# Shaping an antibody against an acidic site on a DUF771 protein

A loop rich in glutamate poses a chemical problem: its carboxylates are comfortable in water, and a binder that covers them must make up for the water it displaces. Here an antibody Fv faces such a loop on a DUF771 domain-containing protein from Lactococcus.

Target: MEQQMLTAQVTLVIPEDKVLIDKVEYQELKKSHLVTIDSMQEFCSYAGWSPDTMTKILLKPSIRNSIDIERNEEGWAYYGLGQGNHWWFLAEQAMDFIKNDLKKYIGK

Starting design: VH: QVQLQQSGPELVKPGASVKISCKASGYVFPYSHASWVKQRPGEGPEWIGRIYLPKGDTSSTGKFKDKATLTADKSSNTAYIHLSSLTSEDSAVYFCARWDNVLNRSYWGQGTTLTVSS VL: DIQMTQSPASLSASVGEAVTITCRLSENANNYLAWYQQKQGKSPQLLVYRASKLAEGVPSRFSGSGSGTQFSLKINSLQPEDFGTYYCQHTLGDIQTFGGGTKLEIK

Predicted structure:
Amino acid sequence: MEQQMLTAQVTLVIPEDKVLIDKVEYQELKKSHLVTIDSMQEFCSYAGWSPDTMTKILLKPSIRNSIDIERNEEGWAYYGLGQGNHWWFLAEQAMDFIKNDLKKYIGK
Amino acid sequence: QVQLQQSGPELVKPGASVKISCKASGYVFPYSHASWVKQRPGEGPEWIGRIYLPKGDTSSTGKFKDKATLTADKSSNTAYIHLSSLTSEDSAVYFCARWDNVLNRSYWGQGTTLTVSS
Amino acid sequence: DIQMTQSPASLSASVGEAVTITCRLSENANNYLAWYQQKQGKSPQLLVYRASKLAEGVPSRFSGSGSGTQFSLKINSLQPEDFGTYYCQHTLGDIQTFGGGTKLEIK
């Protein structure tokens, strides 16, 4: 049977002494089959932000044109807008965004 | 491990059409794009366009909008480029390429040589 | 479409030297800029993606830098296998283009 899409949903427990975006730990996460973050709620749980706030940030054109998987070949966010669609994210890039980019959008 | 296998070289007459295939072997993350690139002898690569494989949506430069039509067959993991109304300026090597946004890897086909000769 | 100016168009250097190739864009591409190496008769091979991230298997003597509209590829301590043609490509958005190329030849 051909598969149209491979989706793996794995709950990741991150040890307190590990940096989530450490490249070595990322490769170990790939071995544990964590490929996607399967909802805005889950994404926000890692960021510590509300879904409403996160959605407003991700809809900014400067961000969306970079991260939307349908708009940028190297994108990593699937925008769950409209009927029958839900947000999901490629885990490596999403966690890197939380660590390195998200704070740029919380005004100073 | 992903490999992209393109169809073989084509020798055609002006005015004809040709369809070049690009088959991916191995697992490819389905939410991805396939791109096509033209390269004439002694010149740099020229980006033609891409297709978003889940929906079949395409984008291409204006230069190729009426020259090239991109399609895909998800069941066979094959992308296609159809080139129409061929002239000698269409003689080139045509590459397909894919980006794996899970592994951050670029895969390129071996290229397909198209020769348009009277 | 983002216009790309790659310089120099050609470059001669000796094994062991360091070289820098630049790519300037007409519009901001953030960090979505890739560098490729192409050998005669072969398909392009990815060296750097996202401006500064080294592709798998690429030697550490290669490095990319820059953001926005100006980007560089640096090759430290050139090796015989490094001679060939180098291209930048922006990878942001619907339309992607390549730079004109830099031919790197042995001096």
């Amino acid at each position: 049977m051909e598969q149209q899409m491979l989706t793996a949903q794995v709950t990741l427990v991150i040890p307190e002494d590990k940096v989530l975006i450490d490249k070595v730990e990322y490769q170990e996460l790939k071995k544990s089959h964590l490929v996607t973050i399967d909802s805005m709620q889950e994404f926000c749980s890692y960021a510590g932000w509300s879904p409403d706030t996160m959605t407003k940030i991700l809809l900014k054109p400067s961000i969306r044109n970079s991260i939307d998987i349908e708009r940028n070949e190297e994108g990593w966010a699937y925008y769950g807008l409209g009927q029958g669609n839900h947000w999901w994210f490629l885990a490596e890039q999403a966690m890197d965004f939380i660590k390195n980019d998200l704070k740029k959008y919380i005004g100073k | 491990q992903v490999q992209l296998q393109q169809s073989g070289p084509e020798l055609v007459k002006p005015g004809a059409s040709v369809k070049i295939s690009c088959k991916a072997s191995g697992y490819v993350f389905p939410y991805s794009h396939a791109s096509w690139v033209k390269q004439r002898p002694g010149e740099g690569p020229e980006w033609i366009g891409r297709i978003y494989l889940p929906k079949g949506d395409t984008s291409s430069t204006g230069k190729f909008k009426d020259k090239a039509t991109l399609t895909a067959d998800k069941s066979s993991n094959t992308a296609y480029i159809h080139l129409s109304s061929l002239t000698s300026e269409d003689s080139a090597v045509y590459f397909c390429a894919r980006w794996d946004n899970v592994l951050n890897r670029s895969y390129w086909g071996q290229g397909t040589t198209l020769t348009v000769s009277s | 479409d983002i216009q790309m100016t790659q310089s120099p168009a050609s470059l001669s250097a000796s094994v062991g030297e360091a070289v820098t190739i630049t790519c300037r864009l007409s519009e901001n591409a953030n960090n979505y800029l890739a560098w490729y190496q192409q050998k005669q008769g072969k398909s392009p091979q990815l060296l750097v993606y996202r401006a500064s991230k080294l592709a798998e298997g690429v030697p550490s003597r290669f490095s990319g830098s820059g953001s926005g509209t100006q980007f560089s590829l640096k090759i430290n301590s050139l090796q015989p296998e490094d001679f060939g043609t180098y291209y930048c490509q922006h990878t942001l958005g619907d339309i992607q283009t390549f730079g004109g190329g830099t031919k790197l030849e042995i001096k």

All structures and effects on binding are a prediction model's estimates, presumably sensible but not measured. Numbering is sequential along each chain. Antibody residues are marked heavy or light, and unmarked residues belong to the target, whose loop carries E70, E73 and E74. Each mutant is built on the running best, initially the starting design, and compared with it.

## Heavy CDR1 and the loop's glutamates

What does heavy H33F do? It brings a predicted gain and becomes the running best. Histidine lies against E70 and E73, whereas phenylalanine rests on E73, and heavy Y52 adds a hydrogen bond to E70. The larger, nonpolar ring may seat the loop better.

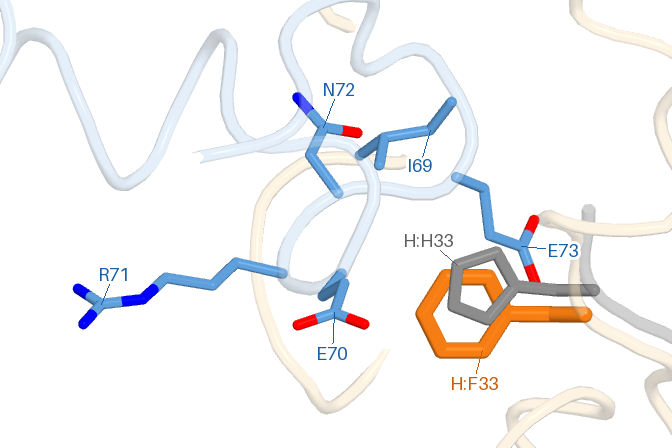
Heavy H33F beside target I69 to E73, with the old side chain gray, the new one orange and target residues blue. Dashes in these pictures mark polar contacts in a single prediction; the discussion ignores those that don't recur across predictions.

How does heavy Y31F fare? The prediction is essentially unchanged, so tyrosine stays. The ring loses Y78 but still meets I69 and W88, suggesting that the hydroxyl adds little on this hydrophobic patch.

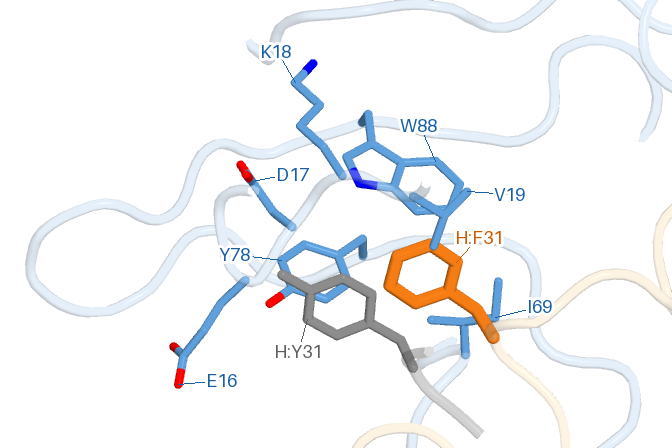
Heavy Y31F near target I69, Y78 and W88.

What follows from heavy S35L/light R50Y? A large predicted loss. Serine's hydrogen bond to E73 and arginine's salt bridge to E74 vanish, and the antibody sits differently, with the leucine at Q83 and the tyrosine at L59 and L81. Removing the glutamates' partners probably unanchors it.

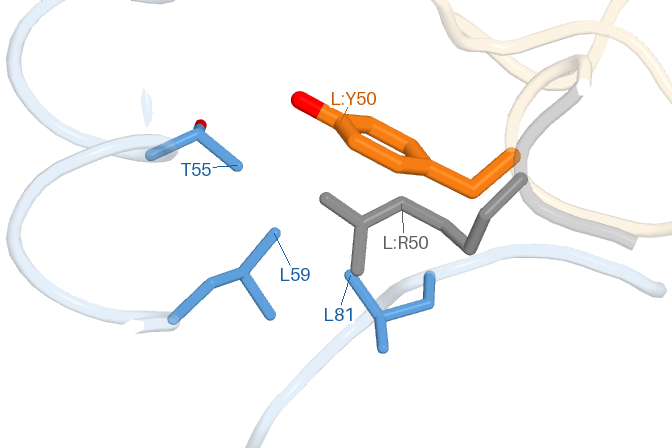
Light R50Y near target T55, L59 and L81, with the old binder laid onto the new pose.

And heavy K55I/light R50L? The predicted effect is strongly negative. The original residues form salt bridges to E70 and E74 respectively, which hydrocarbon side chains cannot do, and the mutant has no reliable placement.

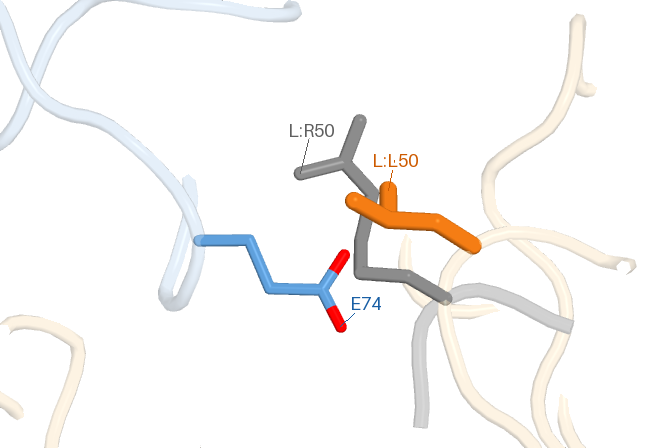
Light R50L with target E74.

What if a hydroxyl changes rings, in heavy F33Y/Y52F? The result is a predicted loss. Heavy Y33 gains a hydrogen bond to the E70 backbone, while heavy F52 still touches E70 but no longer bonds to it. The new bond apparently does not repay the old.

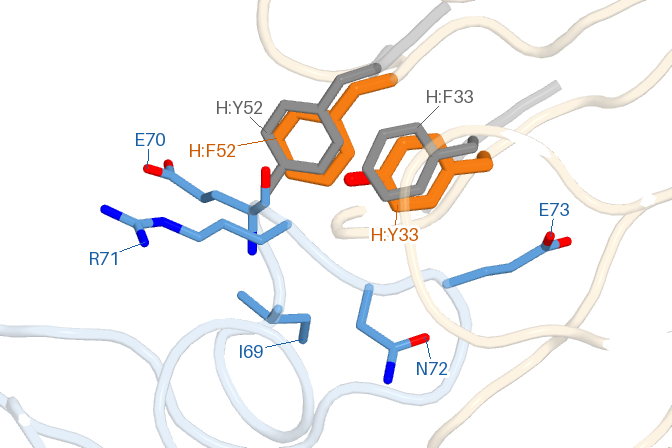
Heavy F33Y/Y52F along target I69 to E73.

## The light chain's side of the loop

Does light Q96R make a difference? Hardly any is predicted, and it is set aside. Glutamine only grazes E73, while arginine forms a salt bridge with it and a hydrogen bond with N72. These attractive contacts do not explain the flat result.

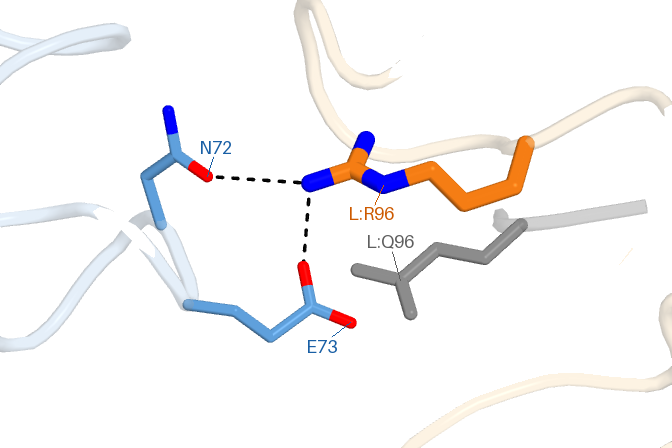
Light Q96R with target N72 and E73.

What comes of heavy F29E with light Y32L/R50W? A large loss is predicted, and no dependable complex emerges. In the running best, heavy F29 covers W88 and L90, light Y32 meets S66 and E74, and light R50 pairs with E74. Adding an acid while removing a base probably suits this acidic site poorly.

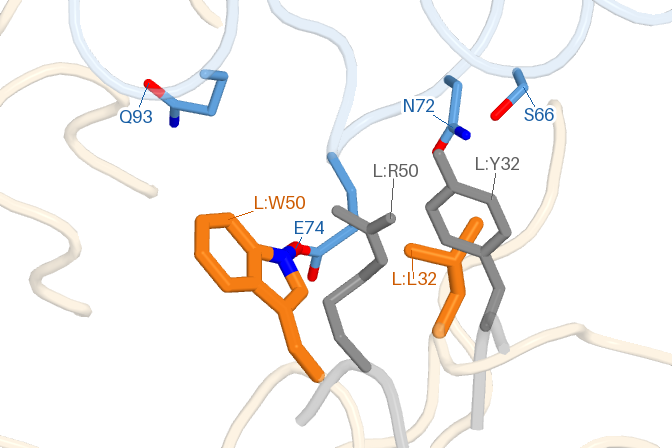
Light Y32L/R50W near target S66, N72 and E74.

How about heavy F33L/R105K with light L92R? The predicted effect is negative. Heavy L33 keeps contact with E73 and adds N72, but heavy K105 lacks arginine's salt bridge to E28, and light position 92 remains peripheral. The lost bridge or the lost ring could be responsible.

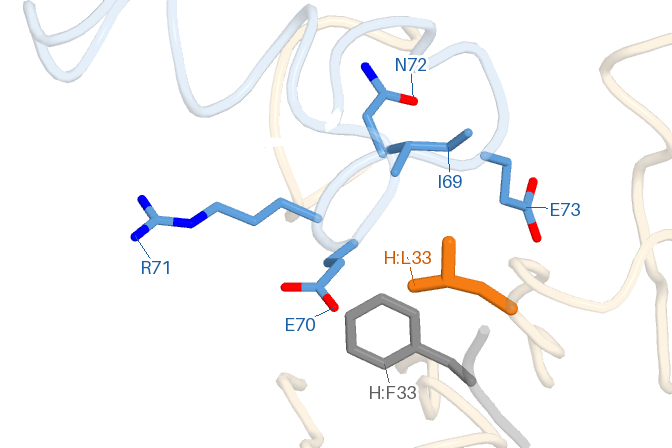
Heavy F33L beside target I69 to E73.

What does light L92N/Q96R yield? A predicted gain, and both mutations join the running best. Light R96 again engages N72 and E73, while light N92, like the leucine, only skims the target. The antibody shifts, and the light T91 backbone bonds to N72. Since light Q96R alone is neutral, the asparagine seems to matter, by itself or in combination, though its contacts do not show why.

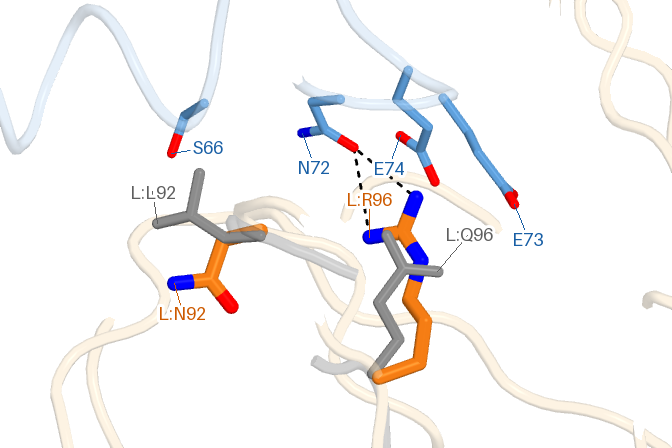
Light L92N/Q96R near target S66, N72 and E73, with the old binder laid onto the new pose.

Where does heavy R105F with light D94R/R96G lead? To a large predicted loss, with no trustworthy placement. Heavy R105 now has no stable contact and light D94 merely brushes R71, so removing the hold of light R96 on N72 and E73 is a plausible cause, though not an isolated one.

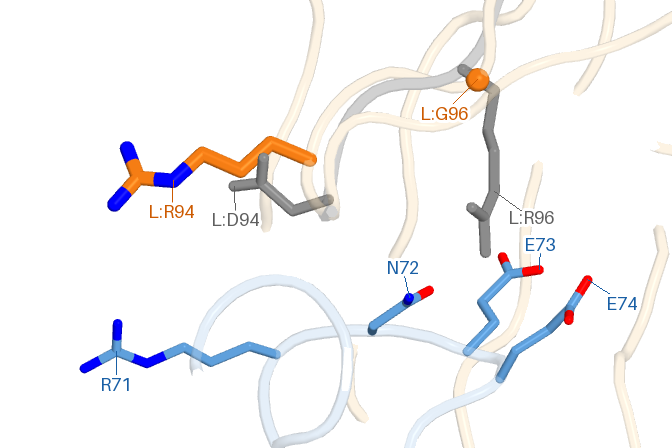
Light D94R/R96G near target R71 to E74, with the mutant laid onto the earlier design's pose.

## The heavy CDRs and their light-chain neighbors

What happens with heavy N101W/light R50G? The predicted loss is large. Tryptophan preserves asparagine's contacts with G75 and L90, but glycine gives up the E74 salt bridge. Although light R96 picks up E74, the antibody shifts and sheds hydrogen bonds to R71, N72 and E74. Either added bulk or the missing arginine may disturb the fit.

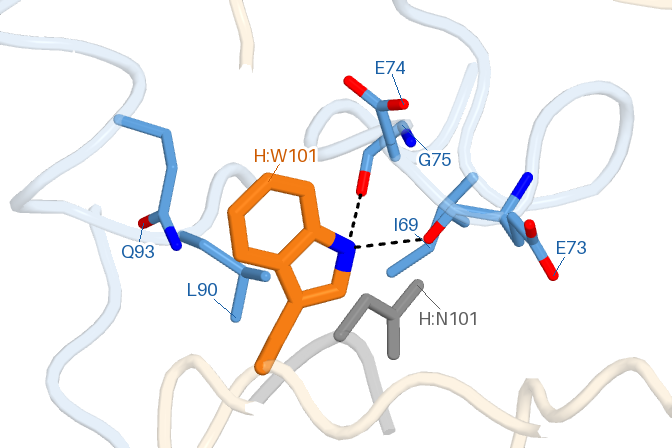
Heavy N101W among target E73, G75, L90 and Q93.

How does heavy F33L/Y52H compare? Its predicted effect is sharply negative. Leucine touches the same stretch as phenylalanine, E70 to E73, but histidine lacks tyrosine's hydrogen bond to E70, and the antibody moves. That bond, or the shape of the original rings, may be important.

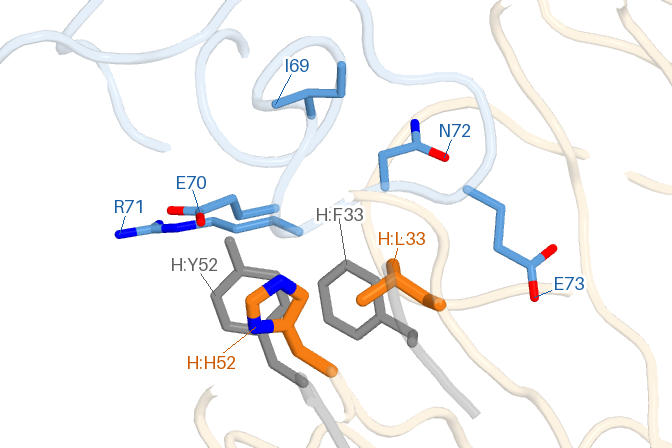
Heavy F33L/Y52H along target I69 to E73.

What about heavy R50K/L103Y with light Y32D? The predicted effect is positive, making this the running best. Heavy K50 keeps arginine's bond to the R71 backbone and adds a salt bridge to E73. Heavy Y103 just reaches E28 and K31, where leucine had no lasting contact. Light D32 trades ring contacts with S66 and E74 for a hydrogen bond to S66, which light R50 also bonds in the shifted complex. The richer polar network may explain the gain, but no single mutation can claim it.

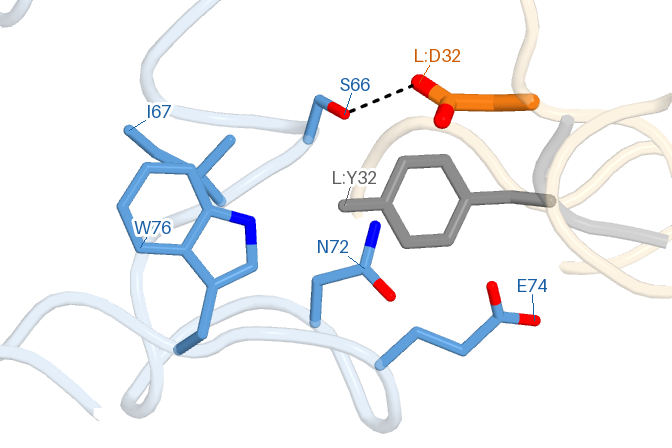
Light Y32D near target S66, N72 and E74.

## The flanking helix and light CDR3

Does light N30D matter? The predicted effect is neutral, so asparagine remains. Either residue makes only glancing contact with S62, probably too little for the charge to count.

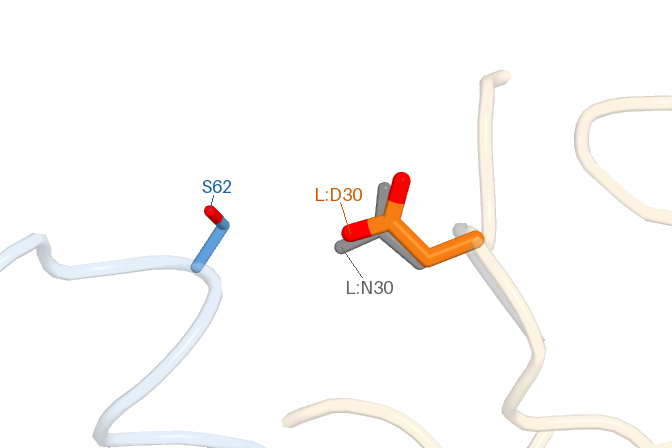
Light N30D with target S62.

What results from heavy N104T with light T91R/G93L? A predicted loss. Light R91 gains a salt bridge to E74, but the original residues' hydrogen bonds, to Q93, N72 and N65 respectively, disappear, as does that of heavy S35 to E73. Larger side chains may prevent light CDR3 from bringing its backbone close.

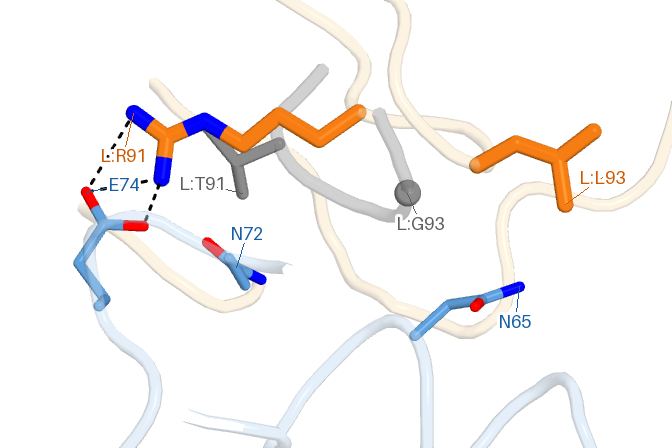
Light T91R/G93L beside target N65, N72 and E74.

And heavy F33R/light G93H? The predicted effect is negative. Arginine adds hydrogen bonds to the loop backbone that phenylalanine's ring cannot make, while histidine replaces glycine's backbone bond to N65 with surface contact. Heavy K50 loses its bond to R71 and light R50 its salt bridge to E74, so the new contacts may displace better ones.

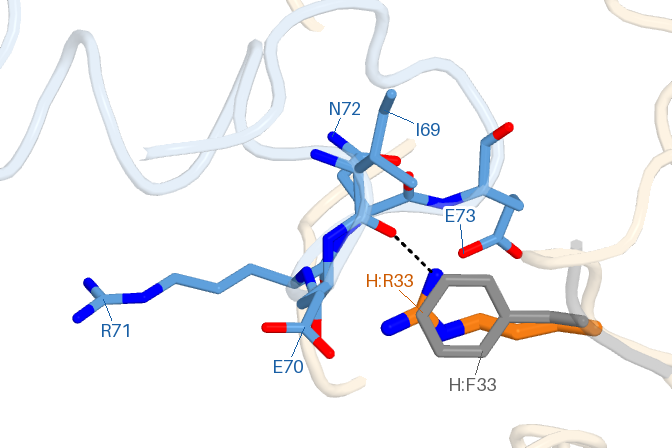
Heavy F33R along target I69 to E73.

## The hydrophobic patch

What does heavy V28A/F29Y/Y31N do? It gives a predicted loss. Heavy position 28 has no consistent contact either way. Heavy F29 and Y31 together cover I69, Y78, W88 and L90, whereas their more polar replacements only skim the patch, probably burying less nonpolar surface.

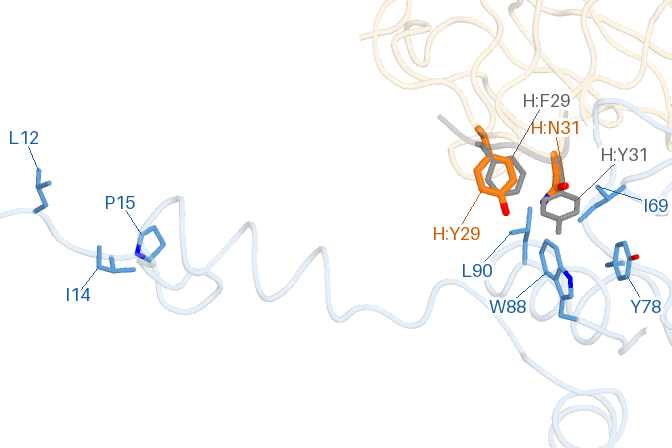
Heavy F29Y/Y31N near target I69, Y78, W88 and L90.

## The whole interface

The overall best carries heavy H33F/R50K/L103Y and light Y32D/L92N/Q96R. It shows a large predicted gain over the start, and its interface is modelled with confidence.

Final design: VH: QVQLQQSGPELVKPGASVKISCKASGYVFPYSFASWVKQRPGEGPEWIGKIYLPKGDTSSTGKFKDKATLTADKSSNTAYIHLSSLTSEDSAVYFCARWDNVYNRSYWGQGTTLTVSS VL: DIQMTQSPASLSASVGEAVTITCRLSENANNDLAWYQQKQGKSPQLLVYRASKLAEGVPSRFSGSGSGTQFSLKINSLQPEDFGTYYCQHTNGDIRTFGGGTKLEIK

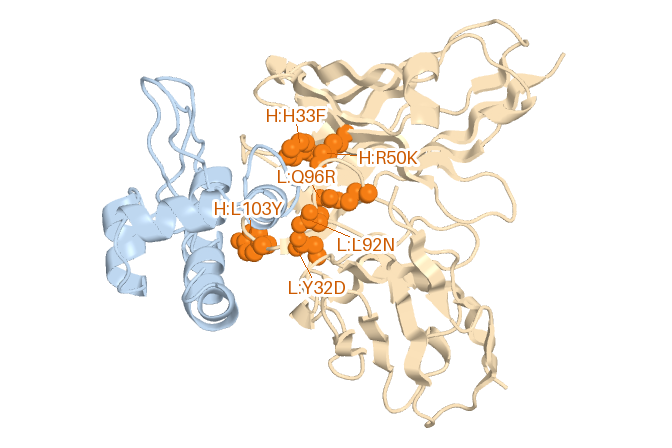
The final complex, with the target pale blue, the binder pale orange and side chains that differ from the start as orange spheres.

The predictions favor surrounding the glutamates with positive charges and hydrogen-bond donors: heavy K55 and Y52 for E70, heavy S35 and K50 with light R96 for E73, and light R50 for E74. They also favor aromatic rings against the loop, at heavy F33 and W99, and on the hydrophobic patch, at heavy F29 and Y31, where phenylalanine serves about as well as tyrosine. Along the helix from S62 to S66, compact residues that hydrogen-bond through side chain or backbone do well: light D32, N92 and G93.

The predictions discourage stripping the glutamates of their partners. Every mutant replacing light R50 shows a large predicted loss, although each carries other mutations too. With the same caveat, bulk at light position 93 and substitutes for heavy F33 look best avoided. An added salt bridge is no guarantee of a predicted gain, especially when existing hydrogen bonds are lost along the way.